The target is RimM from Desulfovibrio, a maturation factor for the small ribosomal subunit. Its binding site combines strands, loops and a helical segment, with hydrophobic side chains lying among charged and polar ones.

Target sequence: MAKHICLGQITRPHGVRGEVCVDWYAEDTAYLDGEIFLEFPDGSARTFAVRSWRPHKNGLLVCLEGVNDRNAAELLRGVQVCVARESLPELSDNEAYIEDLFGRRVVLADGTEVAVLHHIEMPAGQMLFALRDAEWEYLFPAREEFIVSLQDPIVIDPPQGLLETCRIPLQK

Starting minibinder: QRKKRIYIYFMGRVLEMTPRQFVALRVMTKEQLEEFFEDLFGEDELSEEEKESIDEFLEYIKKLNEILYSDDDEVVVIFPPNQ

The binder has 83 residues, so every residue numbered above 100 belongs to the target. All structures and binding effects described here are computed predictions rather than measurements.

Initially, binder helix 1 supplies most of the interface. Arg20 forms salt bridges with target Glu121 and Glu137, Ala24 lies against Pro123, and Arg26 hydrogen-bonds to the Thr165 backbone. Val23 and Val27 together cover Leu139, Pro141, Leu162 and Cys166. From helix 3, Tyr69 reaches Trp136 and Pro169. Each variant is compared with its parent, the best design up to that point.

## Variant 1

Arg20His with Phe36Tyr ranks better and becomes the parent. In helix 1, His20 replaces the salt bridges to Glu121 and Glu137 with hydrogen bonds, keeps Leu139, and trades contact with Ile168 for Pro123. In helix 2, Tyr36 rests against Ala124, which phenylalanine only grazed. A compact polar ring may suit the mixed surface around position 20, but the two mutations' contributions cannot be separated.

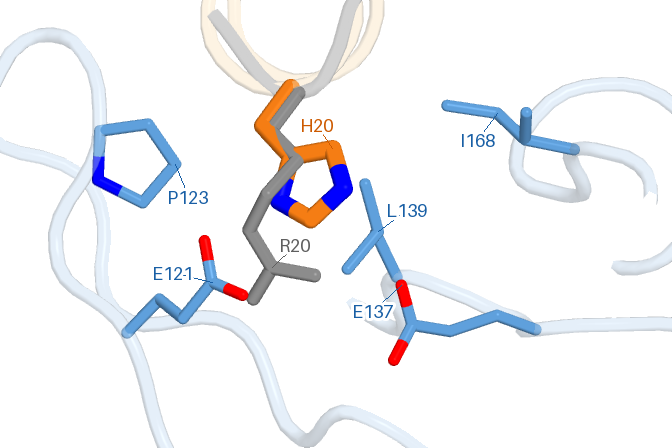
Arg20His near Glu121, Pro123 and Glu137, with the old side chain gray, the new one orange and target residues blue. The close-ups each come from a single predicted structure, whose polar contacts are dashed; the description keeps to bonds found in a majority of the models.

## Variant 2

Val23Met, Asp39Glu, Tyr69Trp and Asp71Tyr give a far poorer predicted binder, and the parent stays. The complex cannot be modelled reliably. Methionine may crowd the place of Val23 against Leu139, Cys166 and Ile168, while tryptophan enlarges the ring beside Trp136. Tyr71 also lacks the charge that paired loop residue Asp71 with Lys172.

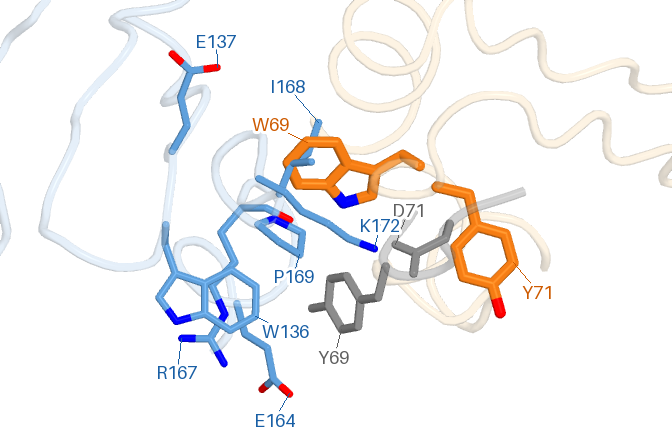
Tyr69Trp and Asp71Tyr, overlaid on the parent's pose near target Trp136, Pro169 and Lys172.

## Variant 3

With Leu40Phe and Leu68Tyr, predicted binding is much weaker, so neither is kept. No dependable binding arrangement emerges. In the parent, Leu68 in helix 3 contacts Ile168, whereas Leu40 in helix 2 has no stable target partner. The larger rings could disturb either the interface or the binder's own packing.

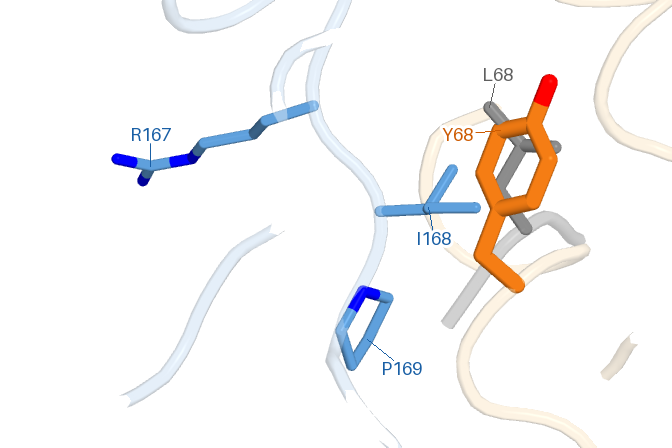
Leu68Tyr beside target Arg167, Ile168 and Pro169.

## Variant 4

Val27Gln alone ranks far worse and is discarded. Val27 sits against Pro141, Leu162 and Cys166, and with glutamine there the binder's placement becomes uncertain. This nonpolar patch probably cannot accommodate a longer side chain whose amide needs hydrogen-bond partners.

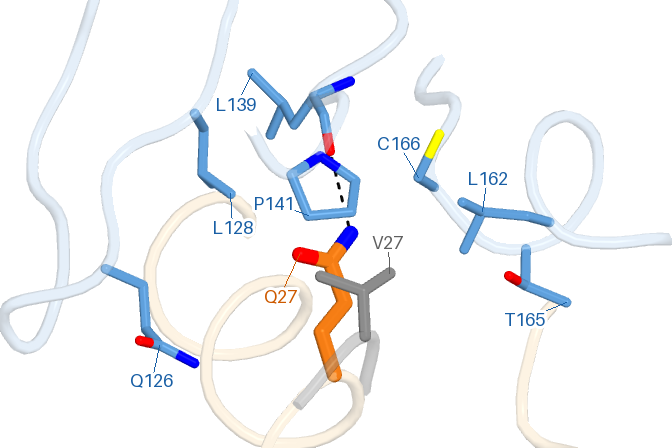
Val27Gln among target Pro141, Leu162 and Cys166.

## Variant 5

Met28Pro makes predicted binding far weaker, leaving the parent in place. Met28, in the loop after helix 1, leans on Ala124 and Gln126, but the proline variant has no well-defined docking. Proline removes both a long side chain and the backbone NH, and may distort the turn next to Val27.

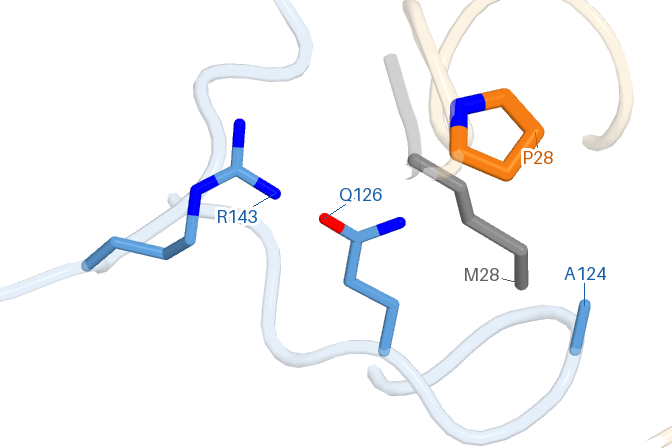
Met28Pro, overlaid on the parent's pose near target Ala124, Gln126 and Arg143.

## Variant 6

Leu68Met yields a better predicted binder and is carried forward. Methionine contacts Ile168 as leucine did, but neighboring Tyr69 now lies against Arg167 and hydrogen-bonds to it and to the Glu164 backbone. Tyr69 loses contact with Pro169, as does Gln21 with Pro123. The flexible, unbranched methionine may allow the tyrosine to settle among polar partners.

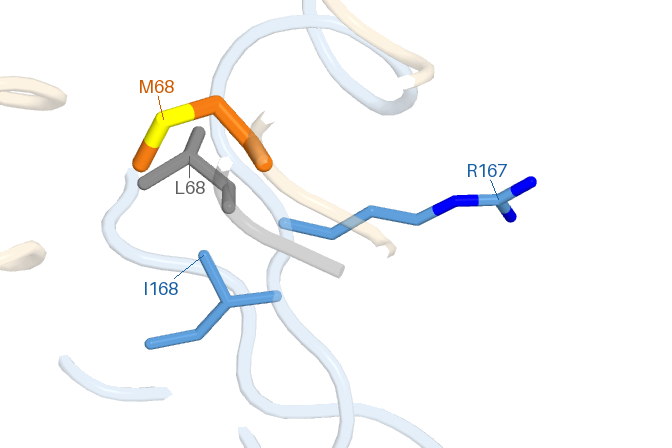
Leu68Met beside target Arg167 and Ile168.

## Variant 7

Leu25Trp with Tyr69Trp ranks much worse and is not retained. Position 25 in helix 1 only brushes Ala124 with either side chain. Trp69 still meets Trp136 and Arg167, but a hydrogen bond to the Arg167 backbone replaces those of tyrosine, and Met68 loses Ile168. The bulkier ring may fit poorly here, although Trp25 could also contribute.

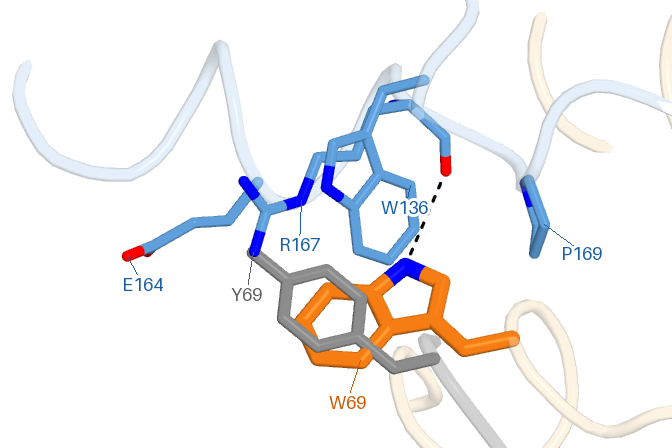
Tyr69Trp among target Trp136, Glu164, Arg167 and Pro169.

## Variant 8

Gln1His and Gln21Glu together make predicted binding stronger, giving a new parent. Position 1 has no persistent target contact before or after. Glu21 in helix 1 rests on Pro123, which glutamine scarcely reached. That closer fit is a plausible explanation, though neither mutation is tested alone.

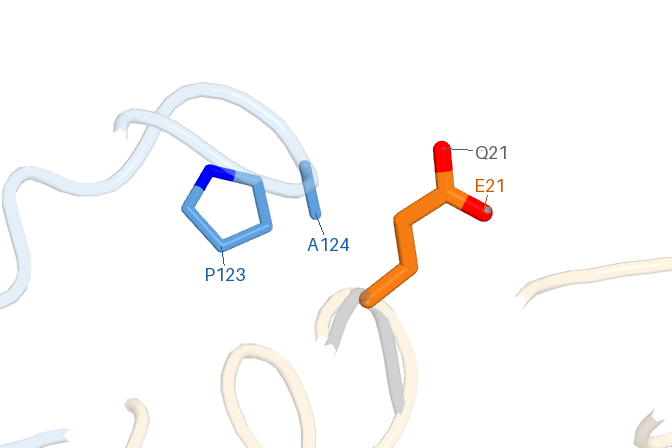
Gln21Glu near target Pro123 and Ala124, with the old binder overlaid on the new pose.

## Variant 9

Lys3Glu with Met11Leu ranks about the same, so the parent is kept. Both positions lie in loops. Glu3 gains only a marginal contact with Gln171, and neither residue at position 11 engages the target consistently.

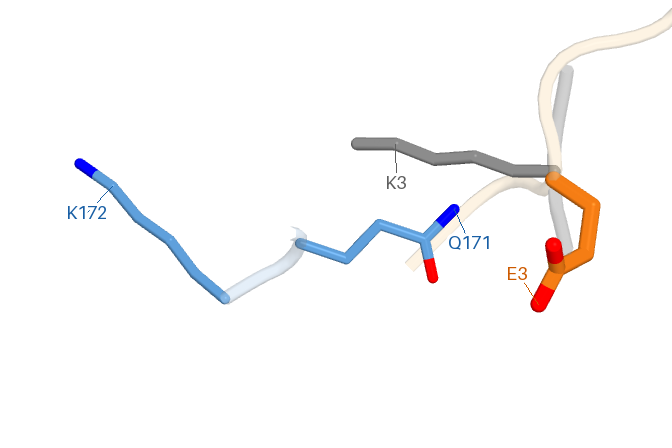
Lys3Glu near target Gln171 and Lys172.

## Variant 10

On its own, Lys3Glu leaves predicted binding essentially unchanged and is not adopted. Neither side chain holds a target contact, which probably explains why reversing the charge matters so little.

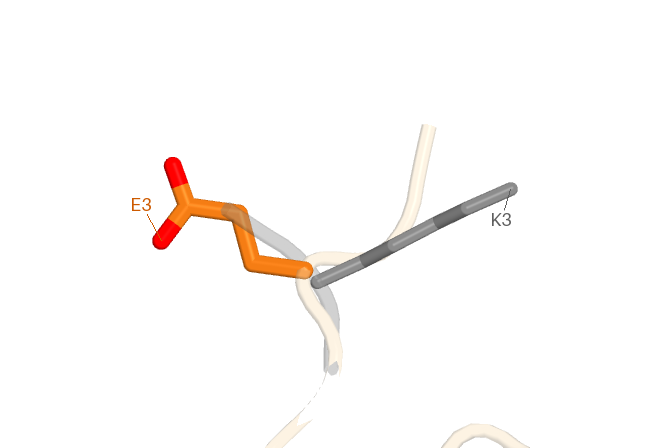
Lys3Glu with the old binder overlaid on the new pose and no target residue close enough to draw.

## Variant 11

Arg26Gln, Met28Leu, Glu35Phe and Asn65Gln produce a much poorer predicted binder and are dropped. Its position on the target is unresolved. In the parent, Arg26 hydrogen-bonds to the Thr165 backbone, while the other three residues touch the target lightly at most. Glutamine may be too short to preserve that bond, but the cause is not isolated.

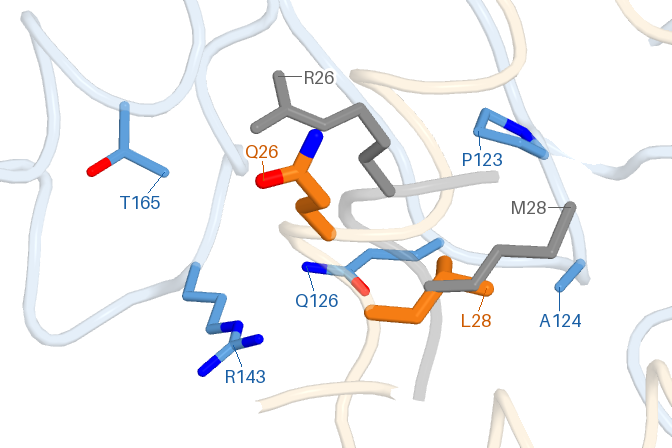
Met28Leu and Arg26Gln near target Ala124, Gln126, Arg143 and Thr165.

## Variant 12

The combination of Pro19Glu, Gln32Glu, Asp39Leu and Ser53Gln ranks better, and all four pass to the new parent. In helix 2, Glu32 turns a hydrogen bond with Arg143 into a salt bridge. In helix 1, Glu19 contacts Ile168 more fully than proline did. Positions 39 and 53 remain off the interface.

The new charge pairing and packing may outweigh the losses: hydrogen bonds from His20 to Glu137 and from the Ala24 backbone to Gln126, and the packing of Met68 against Ile168.

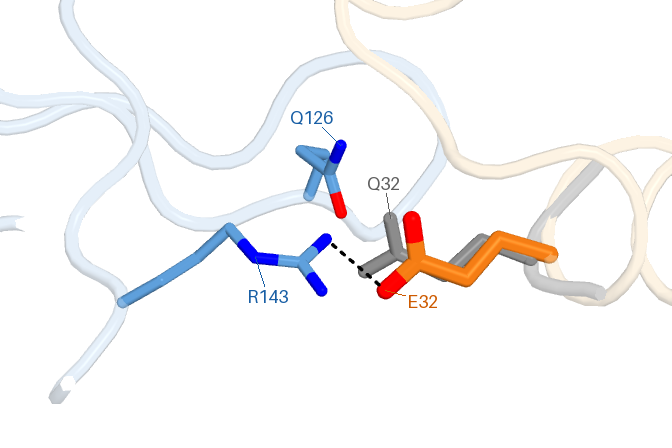
Gln32Glu beside target Gln126 and Arg143.

## Variant 13

With Arg2His, Glu21Asp, Glu32Ile and Asn65Leu, predicted binding is far weaker, and the parent stands. Ile32 cannot form the salt bridge to Arg143, and Asp21 exchanges packing against Pro123 for a hydrogen bond to the Ala124 backbone. Positions 2 and 65 remain peripheral, yet Tyr69 loses its hydrogen bonds. The missing polar interactions at 32 and 69 may both matter.

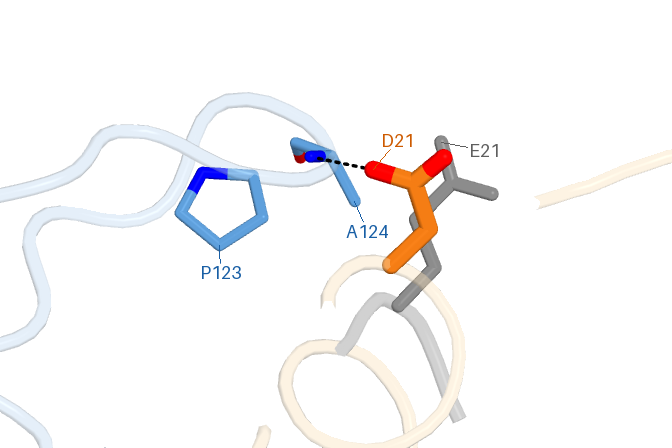
Glu21Asp beside target Pro123 and Ala124.

## Variant 14

Val23His, Ala24Ile, Arg26Trp and Met68Ile rank far worse and are set aside. With no trustworthy model of the complex, only the parent's contacts offer clues. Histidine brings polarity to Leu139 and Cys166, isoleucine adds bulk where Ala24 meets Pro123 and Gln126, and tryptophan probably cannot reproduce the bond from Arg26 to Thr165.

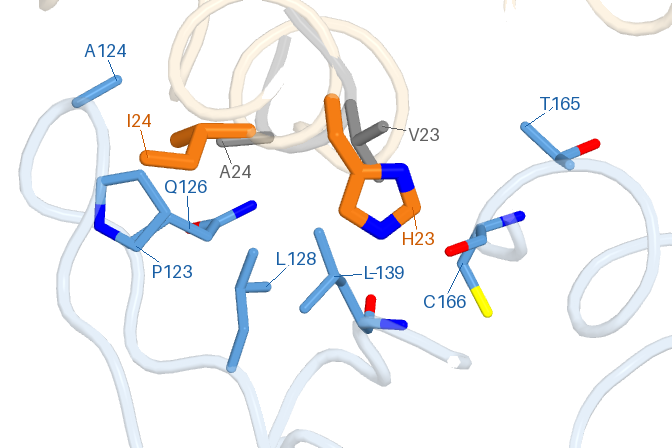
Val23His and Ala24Ile, overlaid on the parent's pose near target Pro123, Gln126, Leu139 and Cys166.

## Variant 15

Three reversions, His20Arg, Tyr36Phe and Met68Leu, combined with Tyr69Glu give a poorer predicted binder that does not replace the parent. Arg20 recovers its salt bridges to Glu121 and Glu137, and Leu68 regains Ile168, while Phe36 largely loses Ala124. Glu69 retains only Trp136 among tyrosine's partners. The restored contacts may partly offset that loss.

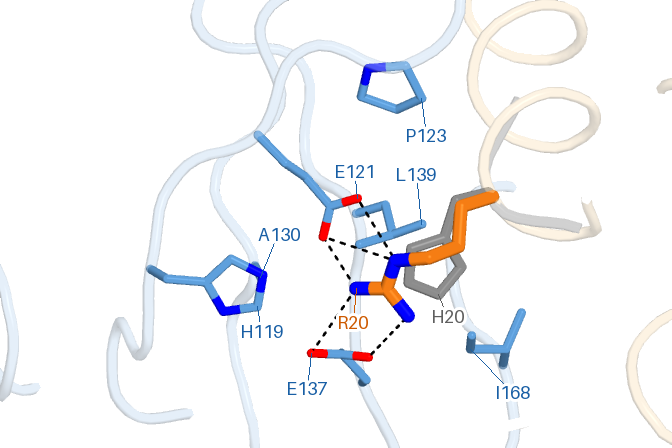
His20Arg among target Glu121, Pro123, Glu137 and Leu139.

## Variant 16

Arg13Leu ranks roughly level with the parent and is not carried forward. This position in binder strand 2 has no lasting target contact with either side chain, consistent with the neutral result.

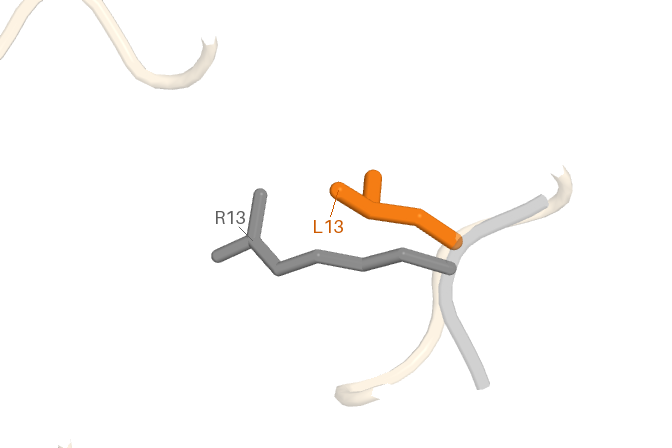
Arg13Leu, with no target residue near enough to show.

## Variant 17

Tyr36Ser with Tyr69Phe makes predicted binding much weaker, and the parent remains. Ser36 hardly reaches Ala124. Phe69 keeps Trp136 and Pro169 but, lacking the hydroxyl, loses the hydrogen bonds to Glu164 and Arg167, along with packing against Arg167. Ala24 also loses Gln126. The hydroxyl at 69 appears valuable, although removing the ring at 36 may share responsibility.

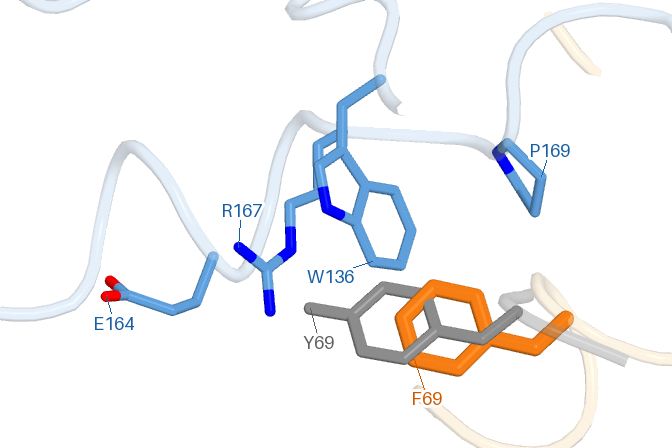
Tyr69Phe among target Trp136, Glu164, Arg167 and Pro169.

## Final design

Variant 12 is the best design overall and ranks far better than the start. It carries Gln1His, Pro19Glu, Arg20His, Gln21Glu, Gln32Glu, Phe36Tyr, Asp39Leu, Ser53Gln and Leu68Met.

Final sequence: HRKKRIYIYFMGRVLEMTEHEFVALRVMTKEELEEYFELLFGEDELSEEEKEQIDEFLEYIKKLNEIMYSDDDEVVVIFPPNQ

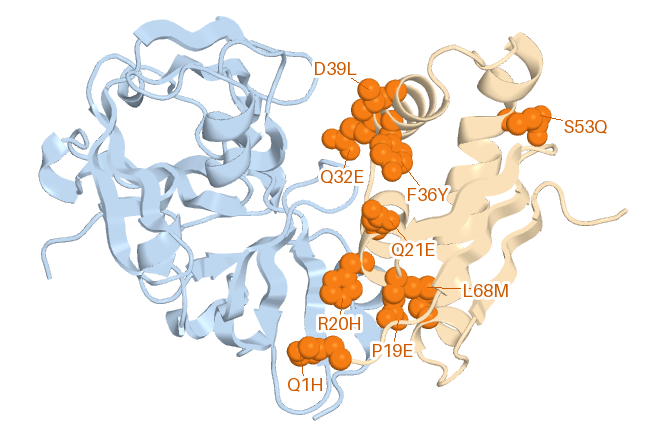
The final complex, with the target pale blue, the binder pale orange and side chains that differ from the start as orange spheres.

The predictions favor compact nonpolar side chains at the center of helix 1: Val23 against target Leu139 and Cys166, Ala24 against Pro123, and Val27 against Pro141, Leu162 and Cys166. Around them, they favor polar partners, with His20 for Glu121, Arg26 for the Thr165 backbone and an acidic residue at 32 for Arg143. Glu19, Glu21, Met28 and Tyr36 add packing at the edges. On helix 3, the preferred pair is Met68 and Tyr69, whose ring meets Trp136 and whose hydroxyl can bond to Arg167 and the Glu164 backbone.

The clearest things to avoid are glutamine at 27 and proline at 28, each tested alone. Variants that enlarge 23 or 24, replace Arg26 or Tyr69, or put tyrosine at 68 or isoleucine at 32 also rank worse, although those warnings rest on combined mutations.